Researcher: The target is a SWIM-type domain-containing protein from an unclassified Sporosarcina: MKLLTFEENIRNVILKRGMTYYREGRVDNVVEMPGNRFAGVVAGSEVYEVDCKVDSSGVILYSYCTCPYDLSSVCKHEVAFYLYLRNTLEVVKDSGEKDGAGMRRVLLDVPKSELVDLLMLLADEDDEILLEIHRFLER

The starting minibinder is: QPLRRRKGRRRFLRLSADSRAGRVFLAYLDLLRLMKRRGASRKEREAFRRAFRSSPFYRAFRQ

Modelled complex:
């Protein structure tokens, strides 16, 4: 089942309720881990936790929700979460395979000094990036 | 020419994977999924979920 076309695999009643939840802004606290793993919460009768992993081709490798409706099928909370991921990551992922290669070509055409300025800005915002730069320089 | 932080990208470079609260939250979900794969009952998994939901780690994540 792919993130782009997951609706084809979900019963219409579940899709409609999930779309309503998404439109009502019930998806929150979404986090991204390396390897395209995502988790967050969806507010329903209570707040439930949702977790999924997507491969580089956009295939959903696994999905999990803590709601009581977990009967081996996708629930409305997972539908809302998939819609959130697809719409939130659209700019980054809608051309991801080609944009990965495209981004490399664009970066290769940027002057080195501007790339250094970018790295320093990022390192100022994120200590882990600063540490990775130090590690790189030590090789 | 100074770089500006992009809106709507949620700091593409730092999407939460680096936070301790986020890492603890993901470990919790890993344990729930493992419990389910190992045949833990819904009652057992719910008890674990309730315990985590009452913890300061959950509050830190939801912050």
């Amino acid at each position: 089942m792919k993130l782009l076309t997951f609706e084809e695999n979900i019963r219409n009643v579940i899709l409609k309720r999930g779309m309503t939840y998404y439109r009502e802004g019930r998806v929150d606290n979404v986090v991204e881990m390396p390897g395209n793993r995502f988790a967050g919460v969806v507010a329903g009768s209570e707040v439930y936790e949702v977790d999924c992993k997507v491969d580089s081709s956009g295939v959903i490798l696994y999905s999990y929700c803590t709601c009581p409706y977990d009967l081996s099928s996708v629930c409305k909370h997972e539908v809302a979460f998939y819609l959130y991921l697809r719409n939130t990551l659209e700019v980054v992922k809608d051309s991801g395979e080609k944009d990965g290669a495209g981004m490399r070509r664009v970066l290769l055409d940027v002057p080195k000094s501007e790339l250094v300025d970018l790295l320093m800005l990022l390192a100022d915002e994120d200590d882990e990036i600063l540490l990775e730069i130090h590690r790189f320089l030590e090789r | 020419q100074p770089l500006r932080r992009r809106k709507g990208r949620r700091r593409f470079l730092r999407l939460s994977a680096d936070s301790r609260a986020g890492r603890v939250f993901l470990a919790y979900l890993d344990l729930l999924r493992l419990m389910k794969r190992r045949g833990a009952s819904r009652k057992e998994r719910e008890a674990f979920r309730r315990a985590f939901r009452s913890s300061p780690f959950y509050r830190a994540f939801r912050q």

Modeller: All structures and binding outcomes here are predictions, with no measurements behind them.

Researcher: The first candidate is R14L, Y28E and R33V. The binder's loop residue R14 has no steady contact. In helix 1, Y28 grazes target E49, while R33 pairs with target D51, rests on Y62 and Y64, and sits near the like-charged R37. What's the predicted effect on binding?

Modeller: Strongly negative, with no reliable pose. E28 may repel target E49, but the substitutions can't be separated.

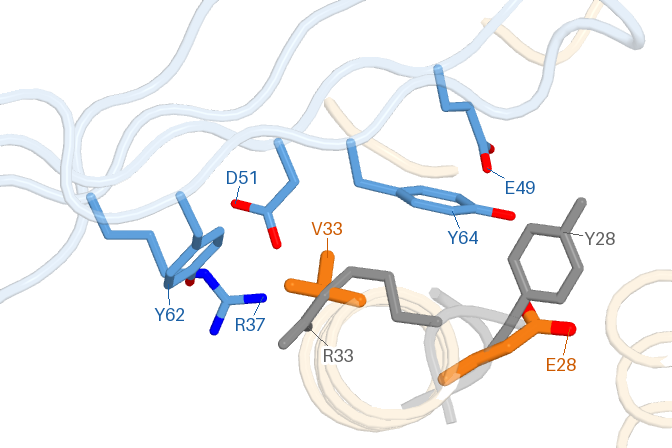
R33V and Y28E near target R37, E49, D51, Y62 and Y64, with old side chains gray, new ones orange and target residues blue. Only one of the repeated predictions is pictured each time, with dashes for its possible hydrogen bonds; a bond that most other predictions lack is treated as absent in the text.

Researcher: Next come L13Y, A17E and R62M. In the loop, L13 is free and A17 brushes target E32. R62, in helix 3, hydrogen-bonds to target N29 and lies against V41. True or false: this would outperform the starting design?

Modeller: False, they're predicted to roughly tie. Y13 skims target Y84 and E17 is free. M62 keeps the backbone bond to N29 and the packing, which may be enough.

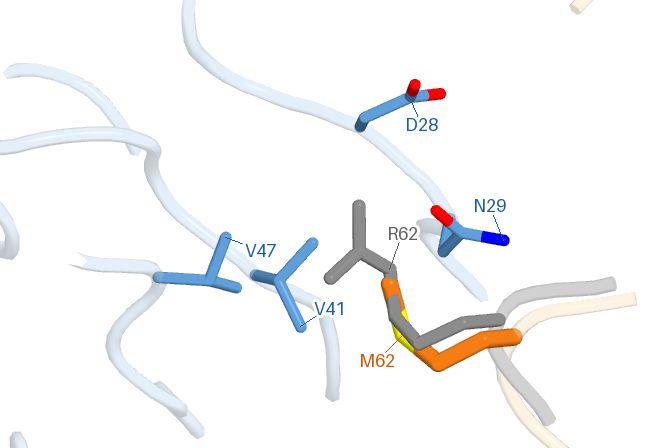
R62M beside target N29 and V41.

Researcher: Is K7D with R33P and R53Q an upgrade? K7 is a free loop residue, and R33 pairs with target D51 near R37. R53, in helix 2, forms salt bridges with target E46 and E49 and bonds to the V47 backbone.

Modeller: Yes, a predicted upgrade, and all three carry forward into the incumbent. D7 stays free, P33 rests on target Y64, and Q53 hydrogen-bonds to V47 and E49. The pose shifts, bringing binder F12 onto target V30, F38 and Y84. That hydrophobic contact, or relief of repulsion with R37, could explain the gain.

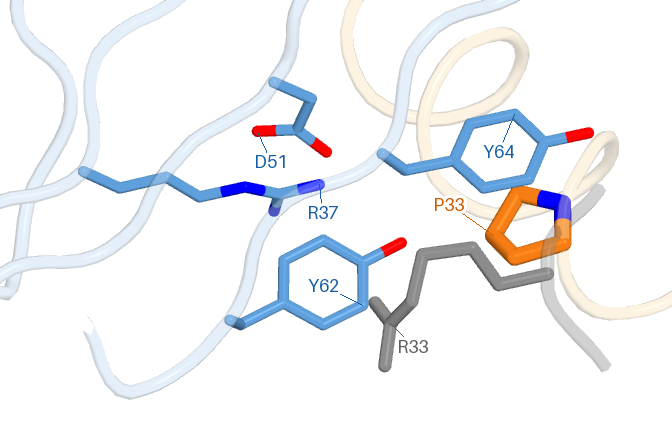
R33P near target R37, D51, Y62 and Y64.

Researcher: Binder R45, in helix 2, forms a salt bridge with target D70. What consequence does R45E have?

Modeller: Predicted binding becomes much weaker. E45 merely grazes target Y64, and binder F12 leaves the target helix at Y84, L85 and T88. Turning attraction to D70 into repulsion probably displaces the binder.

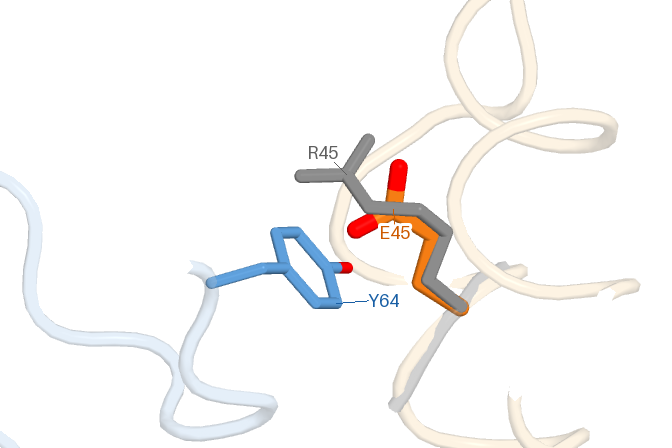
R45E near target Y64, with the old binder laid onto the new pose.

Researcher: In the incumbent, Y28 lies against target E49 and hydrogen-bonds to it. What's the effect of Y28F?

Modeller: Strongly negative, as modelled. F28 hardly reaches E49 and the pose moves. Only a hydroxyl is removed, so its bond to the carboxylate likely helps position helix 1.

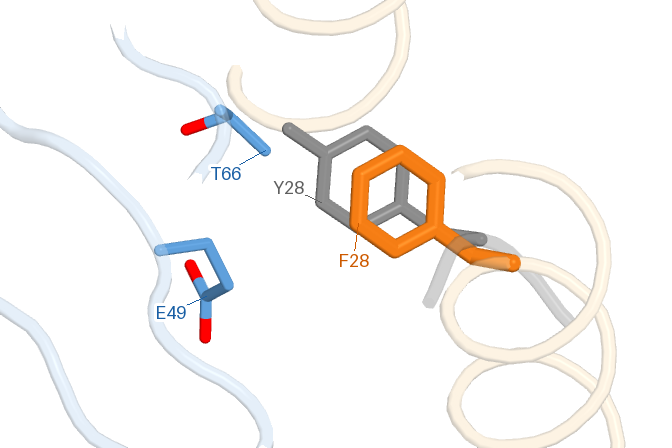
Y28F beside target E49 and T66.

Researcher: Take R6G, R14S and P33R. In the loop, R6 brushes target T88 to E90 and R14 brushes E32, while P33 sits on target Y64. Would this beat the incumbent?

Modeller: No, it's predicted to underperform. G6 and S14 make no steady contact. R33 regains target D51 but again approaches R37, and binder L15 loses its backbone bond to target E32. The salt bridge apparently can't offset those costs.

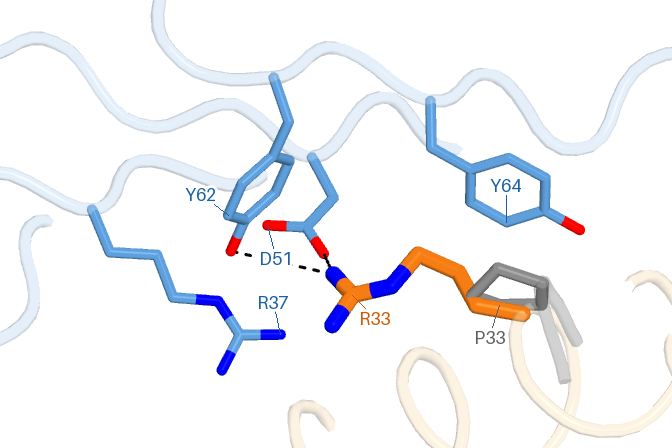
P33R among target R37, D51, Y62 and Y64.

Researcher: Is P33R an upgrade alongside D30S and R62L? Besides P33 on target Y64, D30 in helix 1 pairs with target R37 near D51, and R62 holds target N29 and V41.

Modeller: No, a large predicted downgrade. S30 keeps only a hydrogen bond to R37, R33 again sits near that positive charge, and L62 touches V41 but loses N29. Weakened polar anchors at both sites may add up.

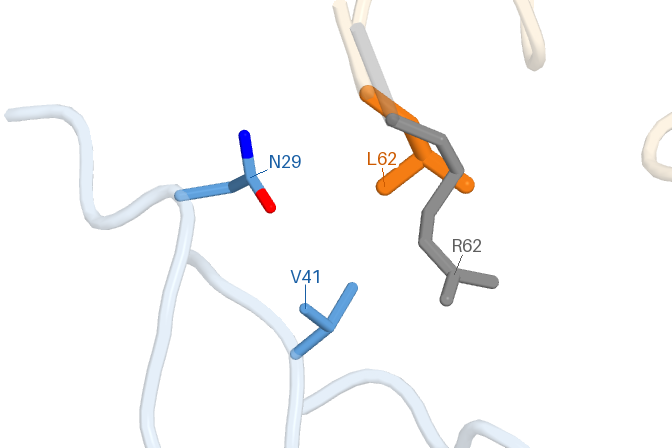
R62L near target N29 and V41, with the old binder laid onto the new pose.

Researcher: D7 is free, binder E46 in helix 2 touches target P68, and F61 in helix 3 covers target N29 and V31. What follows from D7W, E46F and F61E?

Modeller: Computed binding becomes far weaker, with no dependable pose. A charge replacing the ring over V31 is one plausible cause.

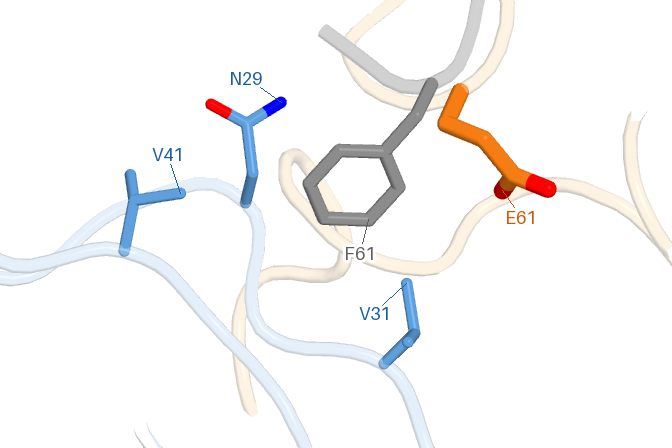
F61E near target N29, V31 and V41, laid onto the incumbent's pose.

Researcher: What's the effect of F12L, K36E and R45K? Loop residue F12 nestles among target V30, F38, Y84, L85, T88 and L89. K36, in helix 1, and R45 both pair with target D70.

Modeller: Strongly negative in the prediction, which can't place the binder confidently. L12 and K45 keep their chemical character, so I suspect E36 repelling D70.

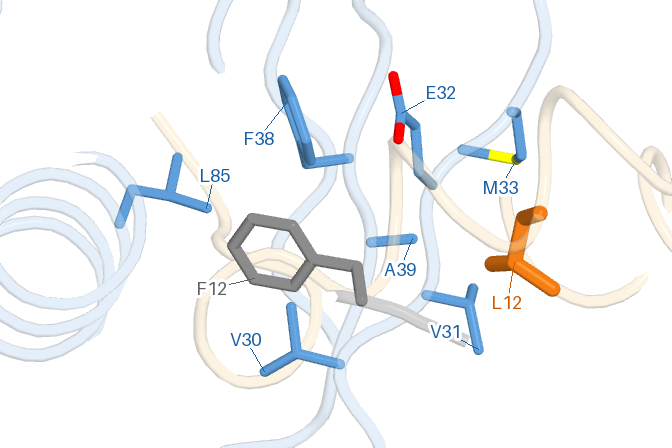
F12L near target V30, F38 and L85, laid onto the incumbent's pose.

Researcher: True or false: P33V, K36L and R45V would outperform the incumbent? They replace the proline on target Y64 and those same two partners of D70.

Modeller: False, they're expected to fall far short, and no clear pose emerges. Hydrophobic side chains can't form salt bridges, which likely matters at D70.

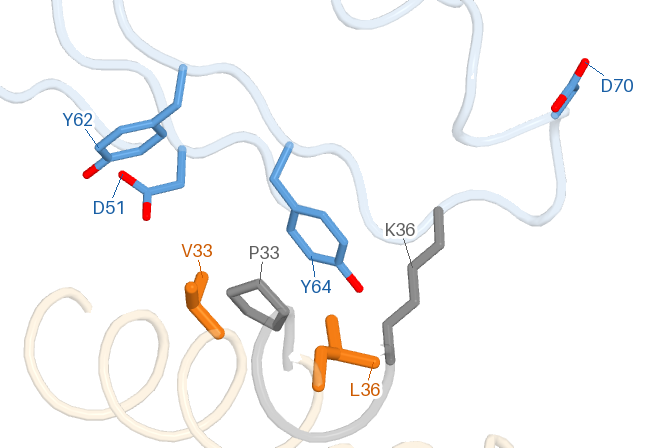
K36L and P33V near target Y62, Y64 and D70.

Researcher: R14 skims target E32, Y28 bonds to target E49, and D30 pairs with target R37. Is R14E, Y28R and D30A an upgrade?

Modeller: No, a steep predicted downgrade without a trustworthy pose. Arginine could in principle pair with E49, but perhaps not with tyrosine's geometry, and alanine can't pair with R37.

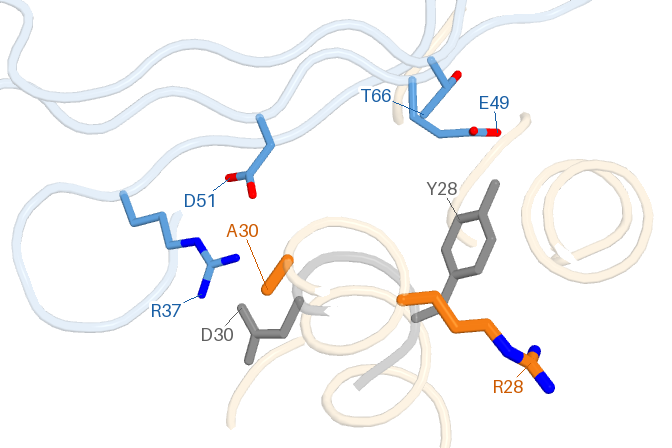
Y28R and D30A near target R37, E49 and D51, laid onto the incumbent's pose.

Researcher: What do D7A, L26M and R62Q do? D7 is free, L26 in helix 1 rests on target M33, and R62 holds target N29 and V41.

Modeller: Predicted binding becomes weaker. A7 stays free and M26 adds target P34, but Q62 only grazes N29. Since methionine at 62 keeps the backbone bond and the packing in a candidate that ties, losing those may be the cost.

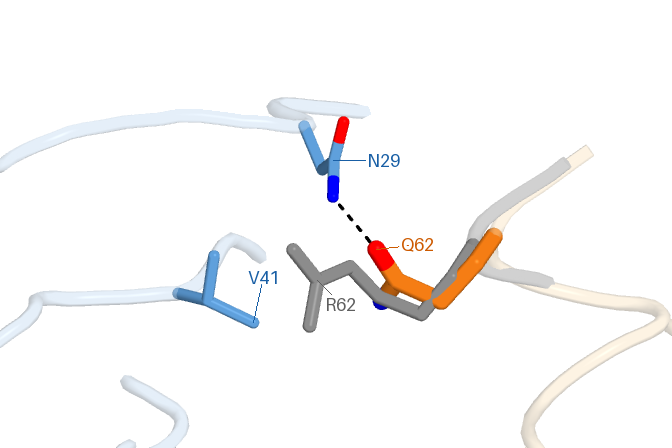
R62Q near target N29 and V41, with the old binder laid onto the new pose.

Researcher: L32, in helix 1, presses on target Y64 and T66. What's the effect of L32A?

Modeller: Positive, as predicted, and it joins the incumbent. A32 hardly touches either residue, but binder F25 and L29 settle onto target A39, and binder K36 onto target Y64. The smaller side chain seems to let the helix seat better on the target's strands.

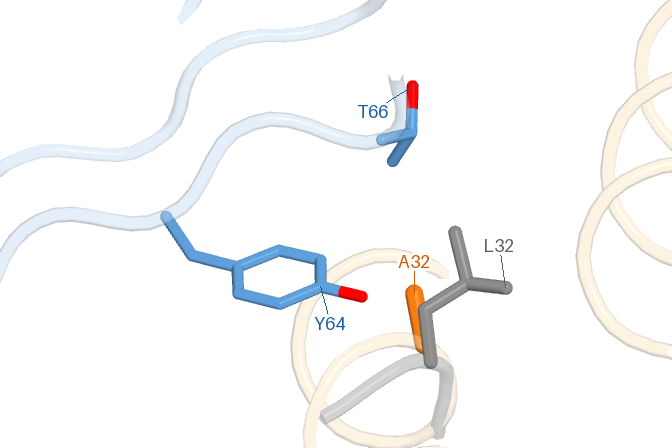
L32A beside target Y64 and T66.

Researcher: R5 and R6 now lack steady contacts, while loop residue L15 lies on target V31 and M33 and shares a backbone bond with E32. Would R5K, R6G and L15E outperform the incumbent?

Modeller: No, they're predicted to do far worse, leaving the pose uncertain. E15 probably suits that hydrophobic spot poorly, especially beside the acidic E32.

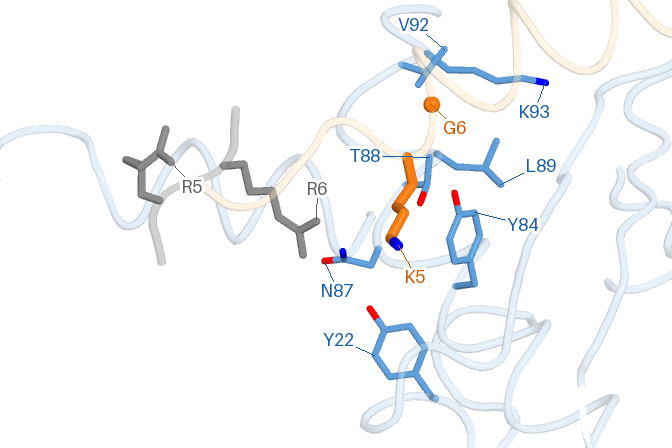
R6G and R5K near target Y84, T88, L89 and V92, laid onto the incumbent's pose.

Researcher: Is P33W, K36F and R45M an upgrade? P33 and K36 touch target Y64, and K36 and R45 pair with target D70.

Modeller: No, a large modelled downgrade, with no convincing pose. D70 again loses these positive partners, and the rings may crowd Y64.

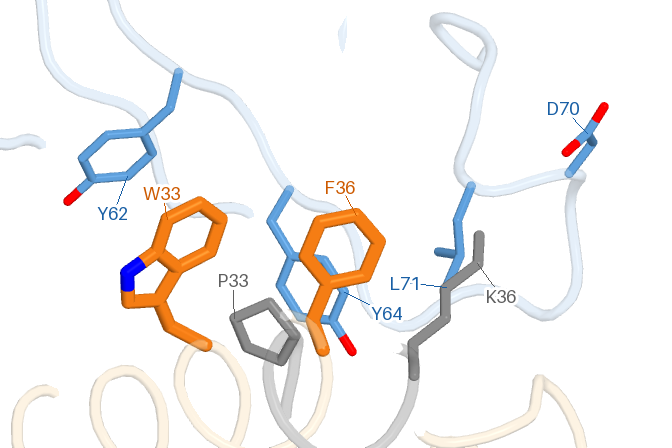
P33W and K36F near target Y62, Y64 and D70.

Researcher: R14 brushes target E32, R45 pairs with target D70, and binder E46 touches target P68 near the target's own E46. What consequence do R14Y, R45E and E46S have?

Modeller: Expected binding becomes much weaker, with no settled pose. R45E is damaging alone and could account for it.

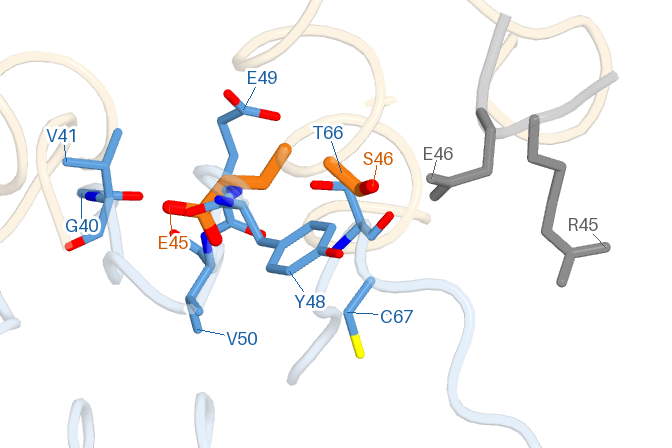
E46S and R45E near target Y48, E49 and T66, laid onto the incumbent's pose.

Researcher: What's the effect of R5K, F12R and E46D? R5 is free, F12 occupies the patch around target F38 and Y84, and binder E46 touches target P68.

Modeller: About neutral in the prediction, so the incumbent stays. K5 is free and D46 grazes P68. R12 trades the patch for a salt bridge with target E32 and contact with V91, which may compensate.

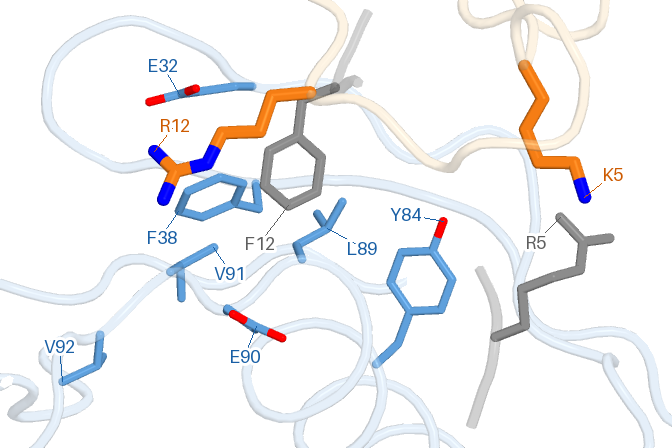
F12R and R5K near target E32, F38, Y84 and V91.

Researcher: L29, in helix 1, lies on target M33, A39 and D51. In helix 2, R49 and R50 pair with target E46, and R49 also contacts V47 and Y48. True or false: L29H, R49E and R50K would beat the incumbent?

Modeller: False, they're predicted to trail badly, with no credible pose. E49 on the binder would face an acidic surface, and histidine may fit the leucine's site poorly.

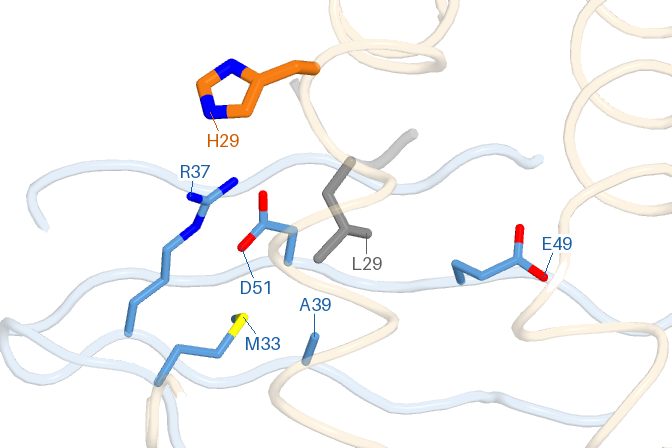
L29H near target M33, A39 and D51, laid onto the incumbent's pose.

Researcher: F61 covers target N29 and V31. Is F61N an upgrade?

Modeller: No, a large predicted downgrade. N61 makes no steady contact, and binder R62 loses its hydrogen bonds to N29 and its hold on V41. The ring apparently keeps helix 3 in place.

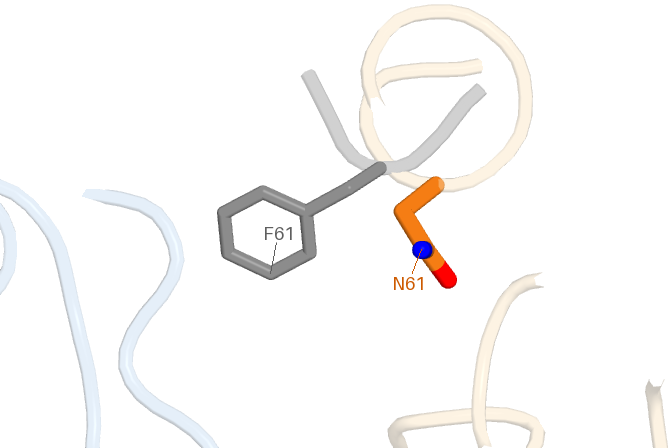
F61N, with the old binder laid onto the new pose and no target residue close enough to draw.

Researcher: Which design is best overall?

Modeller: The one carrying K7D, L32A, R33P and R53Q. It's predicted to bind far better than the start, with a confident interface: QPLRRRDGRRRFLRLSADSRAGRVFLAYLDLAPLMKRRGASRKEREAFRRAFQSSPFYRAFRQ

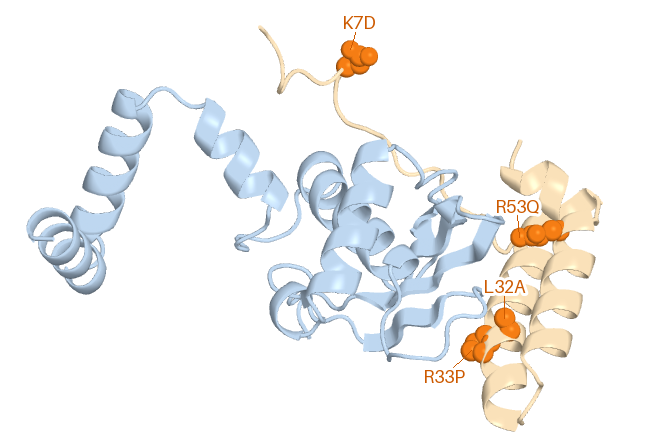
The final complex, target pale blue and binder pale orange, with changed side chains as orange spheres.

Researcher: What does this target want from a binder?

Modeller: The predictions favor positive side chains facing its acidic loops: binder K36, R42 and R45 at target D70, and binder R49 and R50 at target E46. They favor tyrosine at 28, bonding to target E49, and phenylalanine at 61, over target N29 and V31. Alanine beats leucine at 32, apparently by leaving room. Positions 28, 32, 45 and 61 have the clearest evidence, from single substitutions.

More tentatively, they favor hydrophobic L15, F25, L26 and L29 over target V31, M33 and A39, an acid at 30 for target R37, proline at 33 and glutamine at 53. Arginine or methionine serves at 62, and phenylalanine or arginine at 12. They argue against acids facing target D70 or E46, bulk near target Y64, and removing the hydroxyl at 28 or the ring at 61.